Antibody Fv variants against an Actinomycetes carrier domain-containing protein

The starting design was an antibody Fv that sat across a mostly helical face of its target, a carrier domain-containing protein from Actinomycetes. Every structure described here, and every gain, loss or lack of change in binding, was computed rather than measured.

Target sequence: MARQILGEISGRAADSIIASTRLSDLGLDSLGRLTLAVLLEERTGRPIPDHELLSVQTVDDLERLLTSSERSA

Starting design: VH: QITLKESGPTLVKPTQTLTLTCTFSGFSLDTLVYAISWIRQPPGKALEWLASINSNDNTVNNPSLKSRLTVTKDTSKNQVVLTMTNMDPVDTATYYCARAYSLNGKYQIFEVWGQGTLVTVSS VL: DIQMTQSPSSLSTSVGDRVTITCRASQGIYLFLAWYQQKPGKAPKLLIYAAKYLESGVASRFSGSGSGTDFTFTISSLQPEDVATYFCQQNRKLPFTFGQGTKLEIK

Computed backbone of the complex, before any changes:
Amino acid sequence: MARQILGEISGRAADSIIASTRLSDLGLDSLGRLTLAVLLEERTGRPIPDHELLSVQTVDDLERLLTSSERSA
Amino acid sequence: QITLKESGPTLVKPTQTLTLTCTFSGFSLDTLVYAISWIRQPPGKALEWLASINSNDNTVNNPSLKSRLTVTKDTSKNQVVLTMTNMDPVDTATYYCARAYSLNGKYQIFEVWGQGTLVTVSS
Amino acid sequence: DIQMTQSPSSLSTSVGDRVTITCRASQGIYLFLAWYQQKPGKAPKLLIYAAKYLESGVASRFSGSGSGTDFTFTISSLQPEDVATYFCQQNRKLPFTFGQGTKLEIK
Repeated sequence: MARQILGEISGRAADSIIASTRLSDLGLDSLGRLTLAVLLEERTGRPIPDHELLSVQTVDDLERLLTSSERSA
Repeated sequence: QITLKESGPTLVKPTQTLTLTCTFSGFSLDTLVYAISWIRQPPGKALEWLASINSNDNTVNNPSLKSRLTVTKDTSKNQVVLTMTNMDPVDTATYYCARAYSLNGKYQIFEVWGQGTLVTVSS
Repeated sequence: DIQMTQSPSSLSTSVGDRVTITCRASQGIYLFLAWYQQKPGKAPKLLIYAAKYLESGVASRFSGSGSGTDFTFTISSLQPEDVATYFCQQNRKLPFTFGQGTKLEIK
């Protein structure tokens, strides 16, 4: 799910996005990360706090954050 | 310092083709998260998004105008060019170029705008 | 196309007053809404994106809220320099569309 969204917004094939891929390598600055958070909230129904998202550097970091958010929901 | 400036004719006759150039500085159009977008504002009316082009030459156009619009870029000159065919008096507007934050042509917000240029279409 | 309707069309109020402007989308746009300020003879300036986040350098008296179809823009304490027309813009779907604007004046 997260890698599909990242593929859509970066223009890369989702299967080329791996756990070690950095969000900065996809061209996402702070504004892009906030837009990503909005997209993730829309699809999951759970808000992602801005301070947690800003600390995410890799796809693996993002997927771990989403797993923690699912338990809280 | 990010700047954009529109240039081109200020008066065009009906049926003629409008060509406007956006010259920008302070950034390069070399990432996928930026686009140059064209937006117009008829006098006293709402803004209307026309078209956008990103770093890899992908364009998105307003469907209501797509047969009339062409957007190209010259990265070496930091320029984007809008061409709009078959101009009509209803196309009289201030035309802006803007740097859009854009995620693959989607979810655009228009961060920095040029000063705009008024184009009048009149016989 | 998604229609954006603003209310009111114009507003005249006093320095220090709270200003509220609303924007309604004809379809759900979730949080994909931006607010712009346009002073006479000038280009629009982005104030708020994703319904609620302030653009860098924007004064904290400006705020936004809402989701789905109904959105609110607020100036907590109106300043003289806030005289402008304010526009909402949806960025959920192509073509990107703008509200017709709200002209704000000081009495």

Residues are numbered sequentially along each chain, without an antibody numbering scheme. In CDR-H3, heavy Tyr101 lay against target Leu31 and Gly32 and hydrogen-bonded to target Asp29 and the Gly32 backbone. Heavy Leu103 touched target Ile9 and Thr35, heavy Asn104 bonded to the backbone of target Glu8 and Ile9, and heavy Tyr107 met target Leu39. Light Tyr30, Leu31 and Phe32 gathered around target Val38, light Tyr49 covered target Leu31 and Leu34, and light Arg92 formed a salt bridge with target Glu42. Each design was made from, and compared with, the best one so far, called the reference.

Owing to heavy V33R, heavy Y107F and light A50V, the complex was predicted to weaken. In the reference, heavy Val33 grazed target Gly27 and Leu28, heavy Tyr107 rested on target Leu39, and light Ala50 had no consistent partner. The variant could not be placed reliably on the target, so its contacts offered no explanation, and no single mutation could be blamed.

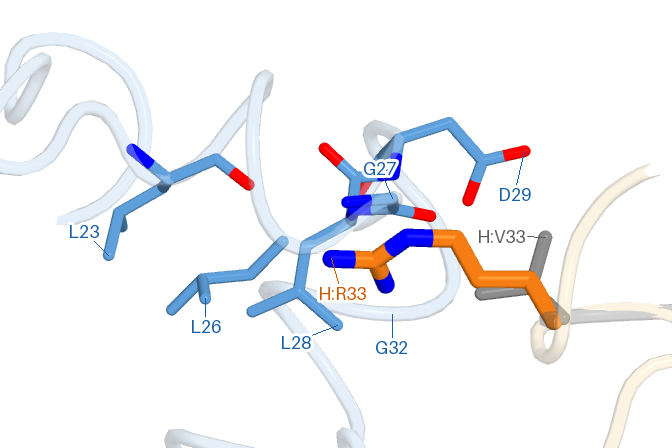
Heavy V33R, overlaid on the reference pose, near target Leu23, Leu26, Gly27, Leu28, Asp29 and Gly32, with the old side chain gray, the new one orange and target residues blue. Throughout, dashed lines are the polar contacts of just the one model drawn; the description keeps to bonds found in a majority of the models.

The heavy Y101F variant, modelled in complex with the target, was seemingly a stronger binder. The ring gave up its hydrogen bonds to target Asp29 and Gly32 but now packed against target Leu28 and Thr35 as well as Leu31 and Gly32. Broader nonpolar contact apparently outweighed those bonds, even though heavy Leu103 also left target Thr35 and heavy Asn104 lost its bond to target Glu8. This design became the reference.

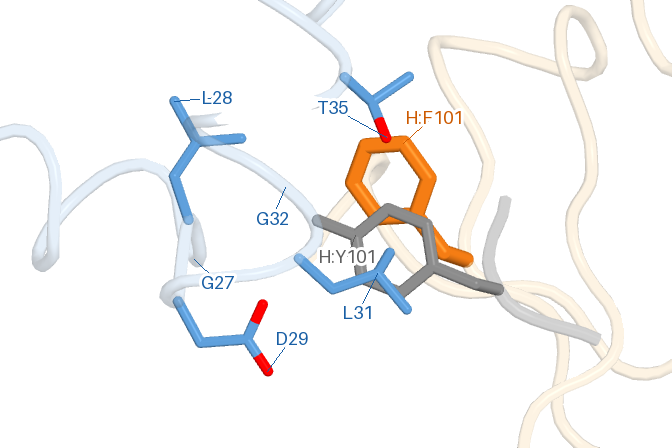
Heavy Y101F with target Gly27, Leu28, Asp29, Leu31, Gly32 and Thr35.

As a result of light Y30S, predicted affinity toward the target fell sharply. The CDR-L1 tyrosine had spanned target Val38, Glu41 and Glu42 and hydrogen-bonded to Glu41. Serine was probably too short to cover this stretch of helix, although the variant gave no dependable pose in which to check.

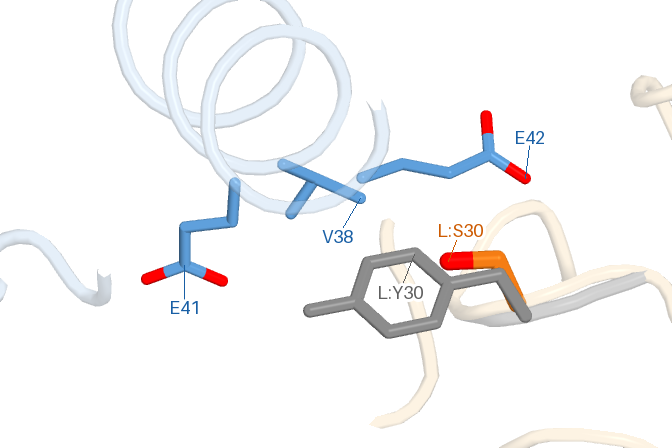
Light Y30S, overlaid on the reference pose, with target Val38, Glu41 and Glu42.

The verdict on heavy V33L, light Y53L and light E55M was greatly reduced predicted binding. In the reference, heavy Val33 touched target Leu26 and Gly27, light Tyr53 lay on target Leu34 and hydrogen-bonded to target Asp50, and light Glu55 skimmed target Leu31. Leucine cannot make the tyrosine's hydrogen bond, but with simultaneous mutations and an uncertain binding geometry, the cause remained open.

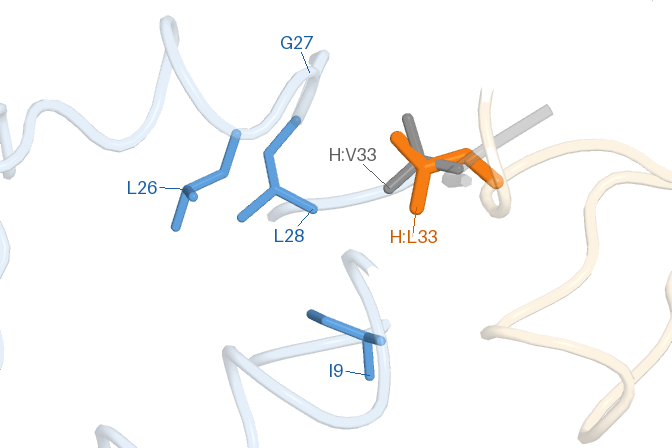
Heavy V33L with target Ile9, Leu26, Gly27 and Leu28.

Owing to heavy Y34R, the modelled complex strengthened. Tyrosine at this CDR-H1 position had hardly reached target Asp29, whereas arginine formed a salt bridge with it and hydrogen-bonded to the backbone of target Gly27. A long, positive side chain appeared to suit this acidic loop. Heavy Thr31 also gained contact with target Gly27, while heavy Glu111 slipped off target Leu31. The mutation was carried forward.

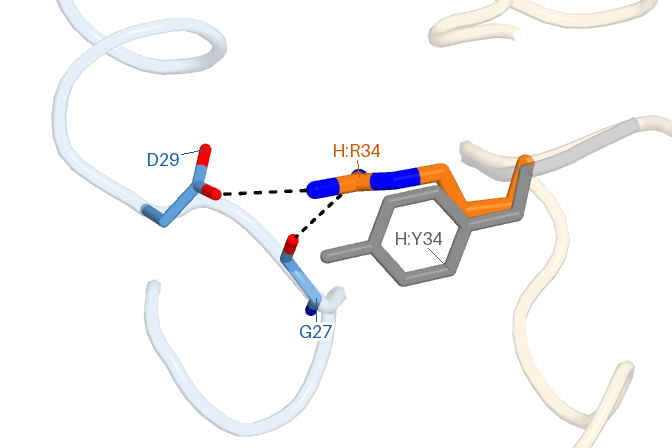
Heavy Y34R with target Gly27 and Asp29.

The heavy E111M variant, modelled with the target, was seemingly a weaker binder. The CDR-H3 glutamate had sat near the like charge of target Asp29. Methionine removed that pairing and packed against target Leu31, and heavy Val33 gained target Leu26. These changes looked favorable, so the contacts did not explain the result. Glutamate was retained.

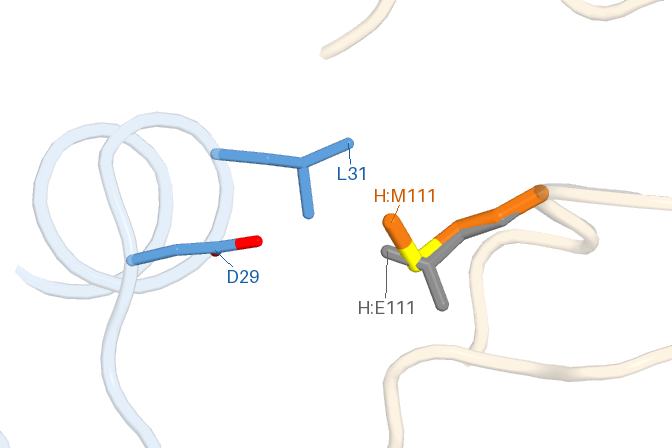
Heavy E111M with target Asp29 and Leu31.

As a result of heavy Y107L, light Y30R and light A50V, computed affinity declined. Heavy Leu107 met target Thr35 in place of Leu39, and light Val50 reached target Thr35 and Val38. Light Arg30 formed a salt bridge with target Glu42 but lacked the tyrosine's contacts with target Val38 and Glu41. Losing that coverage may have cost more than the charge pair supplied, although this design did not separate the mutations.

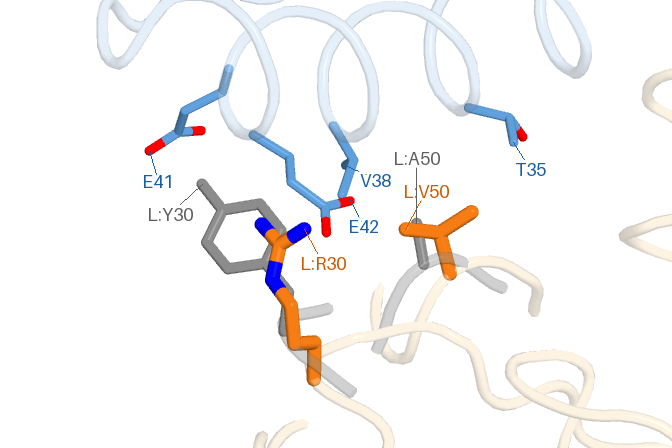
Light Y30R and A50V with target Thr35, Val38, Glu41 and Glu42.

The verdict on light L31K was essentially unchanged predicted binding. Lysine kept the leucine's contact with target Val38 and added a salt bridge to target Glu41. Surface salt bridges often gain little because both charges must shed water, which may have applied here. The reference stayed as it was.

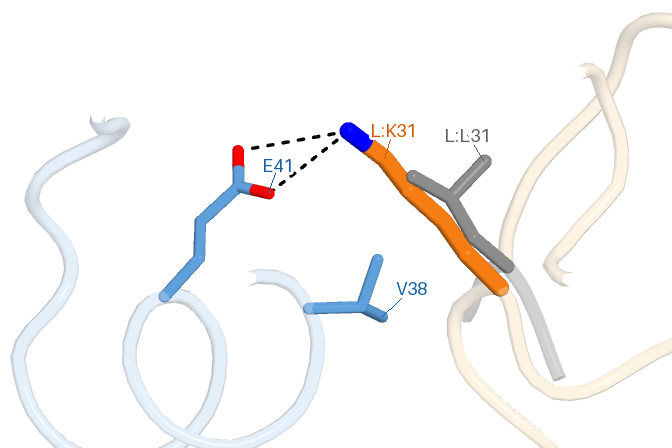
Light L31K with target Val38 and Glu41.

Owing to light F32S, the complex was predicted to weaken. Phenylalanine had covered target Val38 and Leu39, whereas serine only brushed Leu39. The small polar side chain probably left this hydrophobic patch of helix poorly covered.

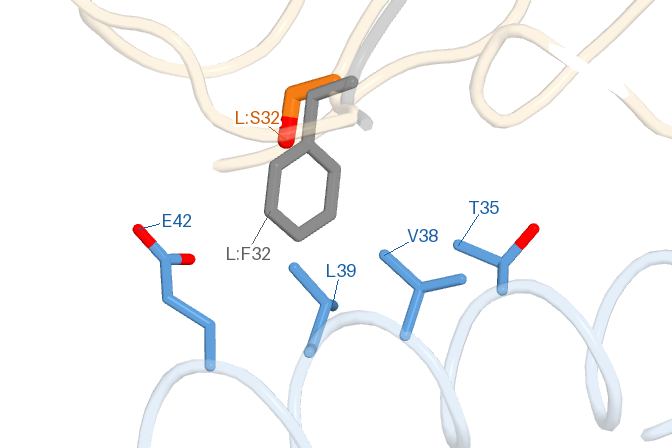
Light F32S with target Thr35, Val38, Leu39 and Glu42.

The heavy F101I variant appeared in the model to be a far weaker binder. Of the phenylalanine's partners, target Leu28, Leu31, Gly32 and Thr35, isoleucine kept only Leu31, and heavy Ile109 lost its own contact with that residue. Hydrophobicity alone seemed insufficient: a shorter, branched side chain presumably could not lie over the glycine as a flat ring did.

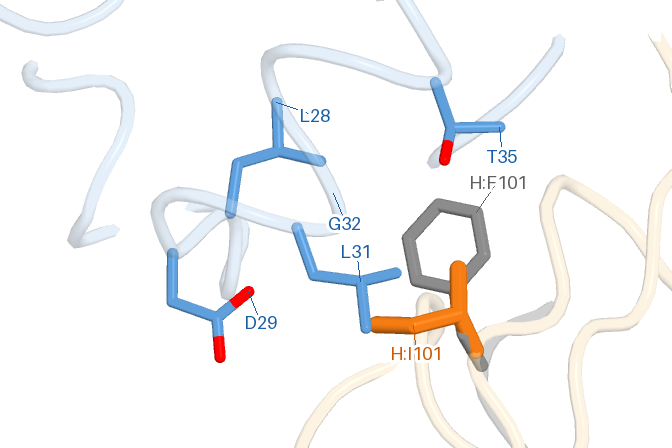
Heavy F101I with target Leu28, Asp29, Leu31, Gly32 and Thr35.

As a result of heavy L32G, N104D and Y107H, predicted affinity was neither gained nor lost. Heavy Gly32 exchanged packing against target Ser10 and Gly11 for a backbone hydrogen bond with Ser10. Heavy Asp104 gave up bonds to target Glu8 and Ile9, both present in the reference, for a salt bridge with target Arg43, while heavy His107 stayed on target Leu39. Gains and losses may have cancelled, and none of these mutations was kept.

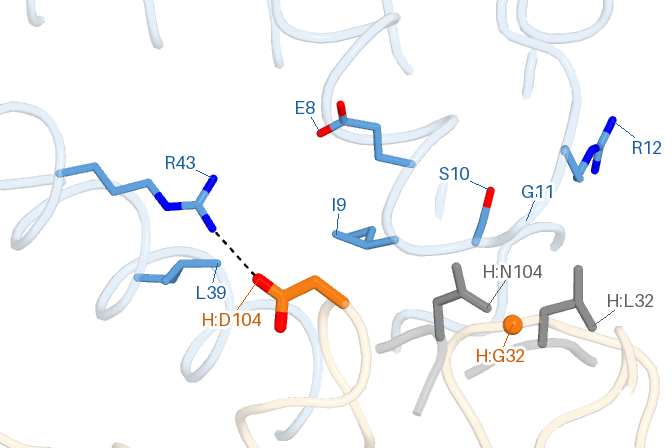
Heavy L32G and N104D with target Glu8 through Arg12, Leu39 and Arg43.

The verdict on heavy Y107L alone was about the same computed binding. Leucine again traded target Leu39 for Thr35, apparently an even exchange. This suggested that the earlier decline with light Y30R and A50V had involved at least one of those light-chain mutations.

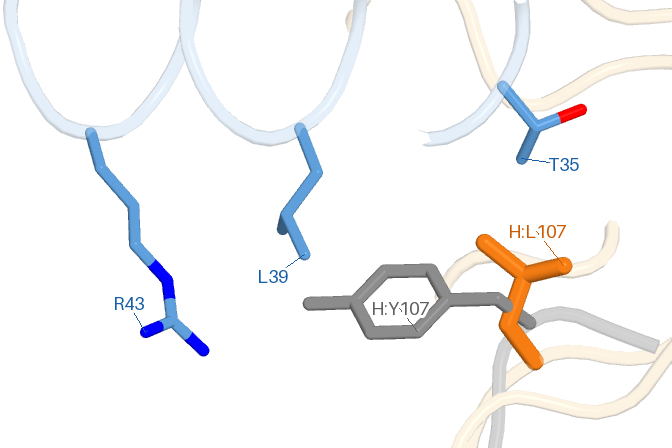
Heavy Y107L with target Thr35, Leu39 and Arg43.

With heavy Y107I, the complex was predicted to hold much as before. Isoleucine lost the tyrosine's packing and merely grazed target Thr35 and Leu39, while heavy Thr31 and Val33 picked up target Leu26 and Ser10, respectively. Together with the leucine result, this implied that the ring was dispensable, although tyrosine remained in the reference.

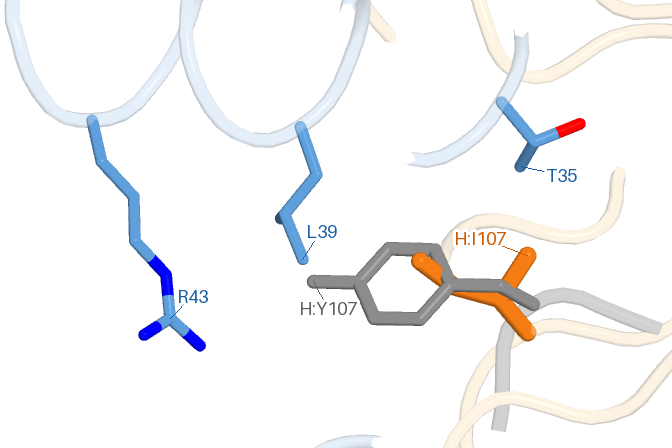
Heavy Y107I with target Thr35, Leu39 and Arg43.

The variant combining heavy L103F, light Y30H and light L31K, modelled with the target, was seemingly a stronger binder. Heavy Leu103 had touched only target Ile9, whereas phenylalanine also reached target Thr35, Leu36 and Leu39. Light His30 preserved the packing across target Val38, Glu41 and Glu42, with its hydrogen bond now directed to the Val38 backbone, and light Lys31 again paired with target Glu41. Since L31K alone had been neutral, the wider reach of heavy Phe103 was a plausible contributor, but it was never isolated. All three mutations entered the reference.

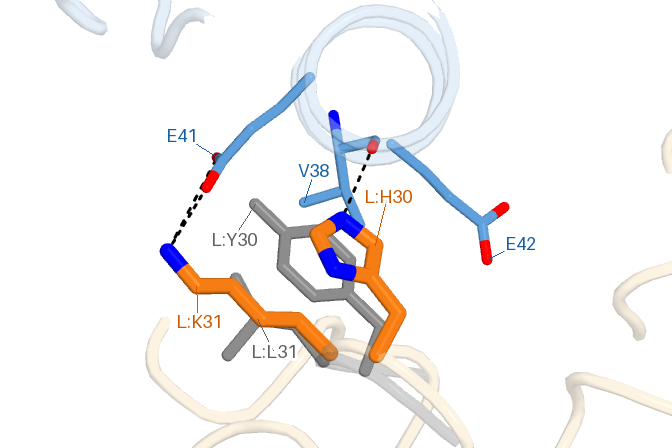
Light Y30H and L31K with target Val38, Glu41 and Glu42.

As a result of heavy F101Q, light K31L and light Y49H, expected affinity dropped. Heavy Gln101 hydrogen-bonded to target Thr35 but no longer touched target Leu28. Light Leu31 lacked the salt bridge to target Glu41, while light His49, in the framework, still covered target Leu31 and Leu34. Heavy Arg34 also lost its salt bridge with target Asp29, so the decline may have had several sources.

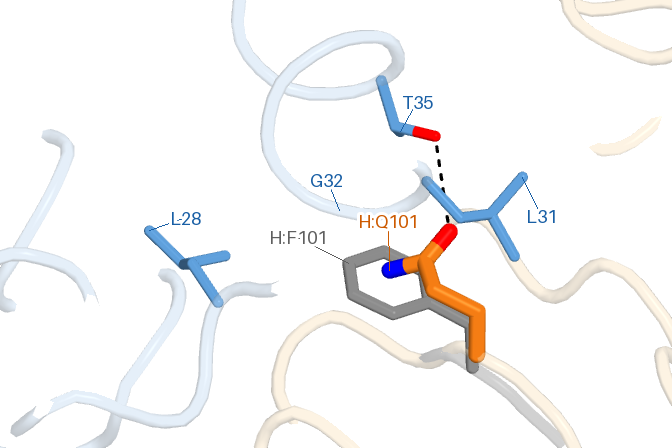
Heavy F101Q with target Leu28, Leu31, Gly32 and Thr35.

The verdict on heavy V33A, F101M and F103Y was much poorer predicted binding. Heavy Ala33 scarcely reached target Gly27, and heavy Met101 lost target Leu28 and Gly32. Heavy Tyr103 took up those two residues, bonding to the glycine backbone, but left target Leu36 and Leu39. Heavy Leu32 also came away from target Ser10 and Gly11. Packing thus seemed to suffer in both CDR-H1 and CDR-H3, with each mutation's share unknown.

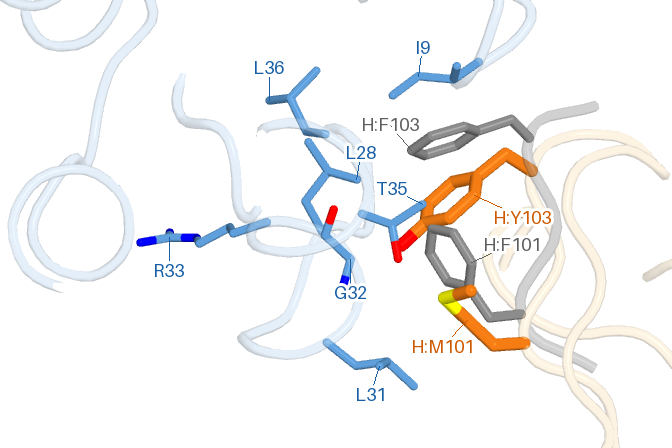
Heavy F103Y and F101M with target Ile9, Leu28, Leu31, Gly32, Arg33, Thr35 and Leu36.

With light Y53I, the modelled complex stayed about as stable as before, and the reference was kept. Isoleucine at this CDR-L2 position retained target Leu34 but lost the packing and hydrogen bond with target Asp50, which suggested that those contacts contributed little.

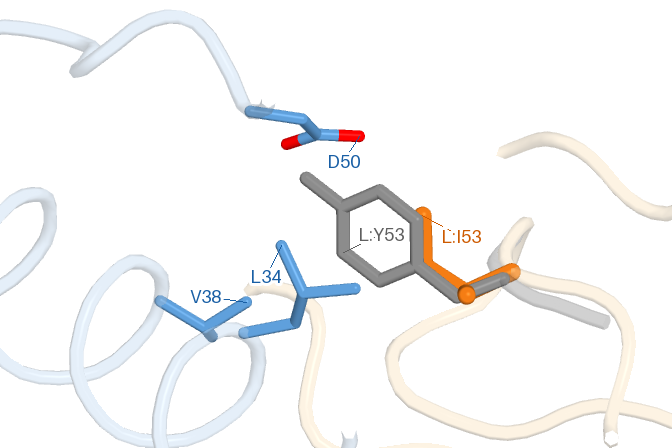
Light Y53I with target Leu34, Val38 and Asp50.

The light E55L variant, modelled with the target, was seemingly no different as a binder. Glutamate and leucine both made only glancing contact with target Leu31, so the position was probably too peripheral for the exchange to matter. The mutation was not adopted.

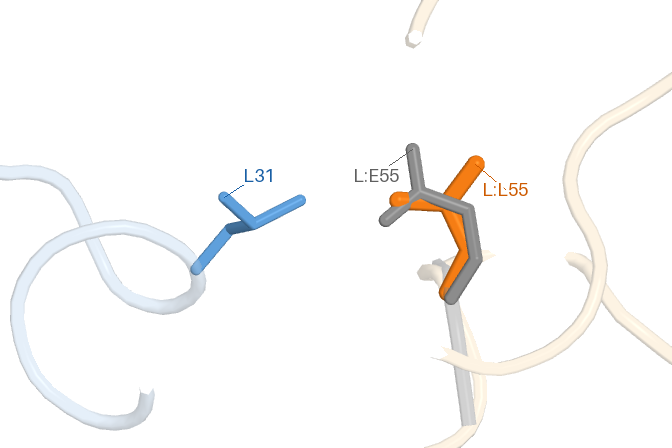
Light E55L with target Leu31.

The best design overall carried heavy Y34R, Y101F and L103F with light Y30H and L31K. It was predicted to bind far better than the starting design, and its interface was modelled with confidence.

Final design: VH: QITLKESGPTLVKPTQTLTLTCTFSGFSLDTLVRAISWIRQPPGKALEWLASINSNDNTVNNPSLKSRLTVTKDTSKNQVVLTMTNMDPVDTATYYCARAFSFNGKYQIFEVWGQGTLVTVSS VL: DIQMTQSPSSLSTSVGDRVTITCRASQGIHKFLAWYQQKPGKAPKLLIYAAKYLESGVASRFSGSGSGTDFTFTISSLQPEDVATYFCQQNRKLPFTFGQGTKLEIK

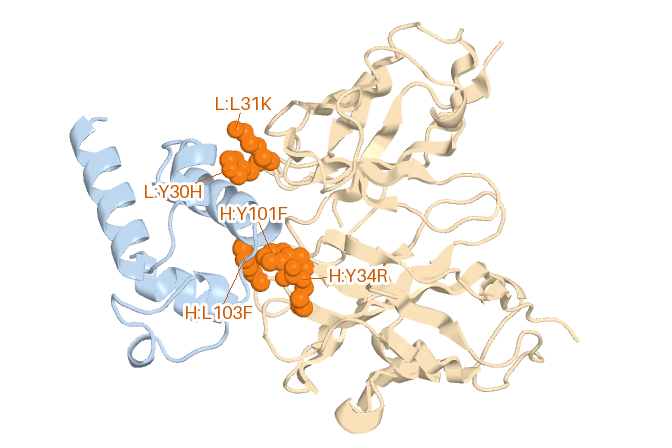
The whole final complex, with the target pale blue, the binder pale orange and side chains that differ from the start as orange spheres.

Taken together, the predictions favored aromatic rings over the target's hydrophobic face and positive side chains at its acidic edges. The clearest preferences were phenylalanine at heavy 101, over target Leu28, Leu31, Gly32 and Thr35, and arginine at heavy 34, beside target Asp29. Around target Val38, they favored phenylalanine at light 32 and a hydrogen-bonding ring, tyrosine or histidine, at light 30. That histidine, lysine at light 31 and phenylalanine at heavy 103, which spanned target Ile9 and Leu39, were favored only as a group. Heavy 107, light 53 and light 55 tolerated the single mutations tried. The predictions argued against shrinking the CDR-L1 rings to serine, giving up the ring at heavy 101 or replacing heavy Glu111 with methionine, and an added salt bridge or hydrogen bond did not by itself ensure better predicted binding.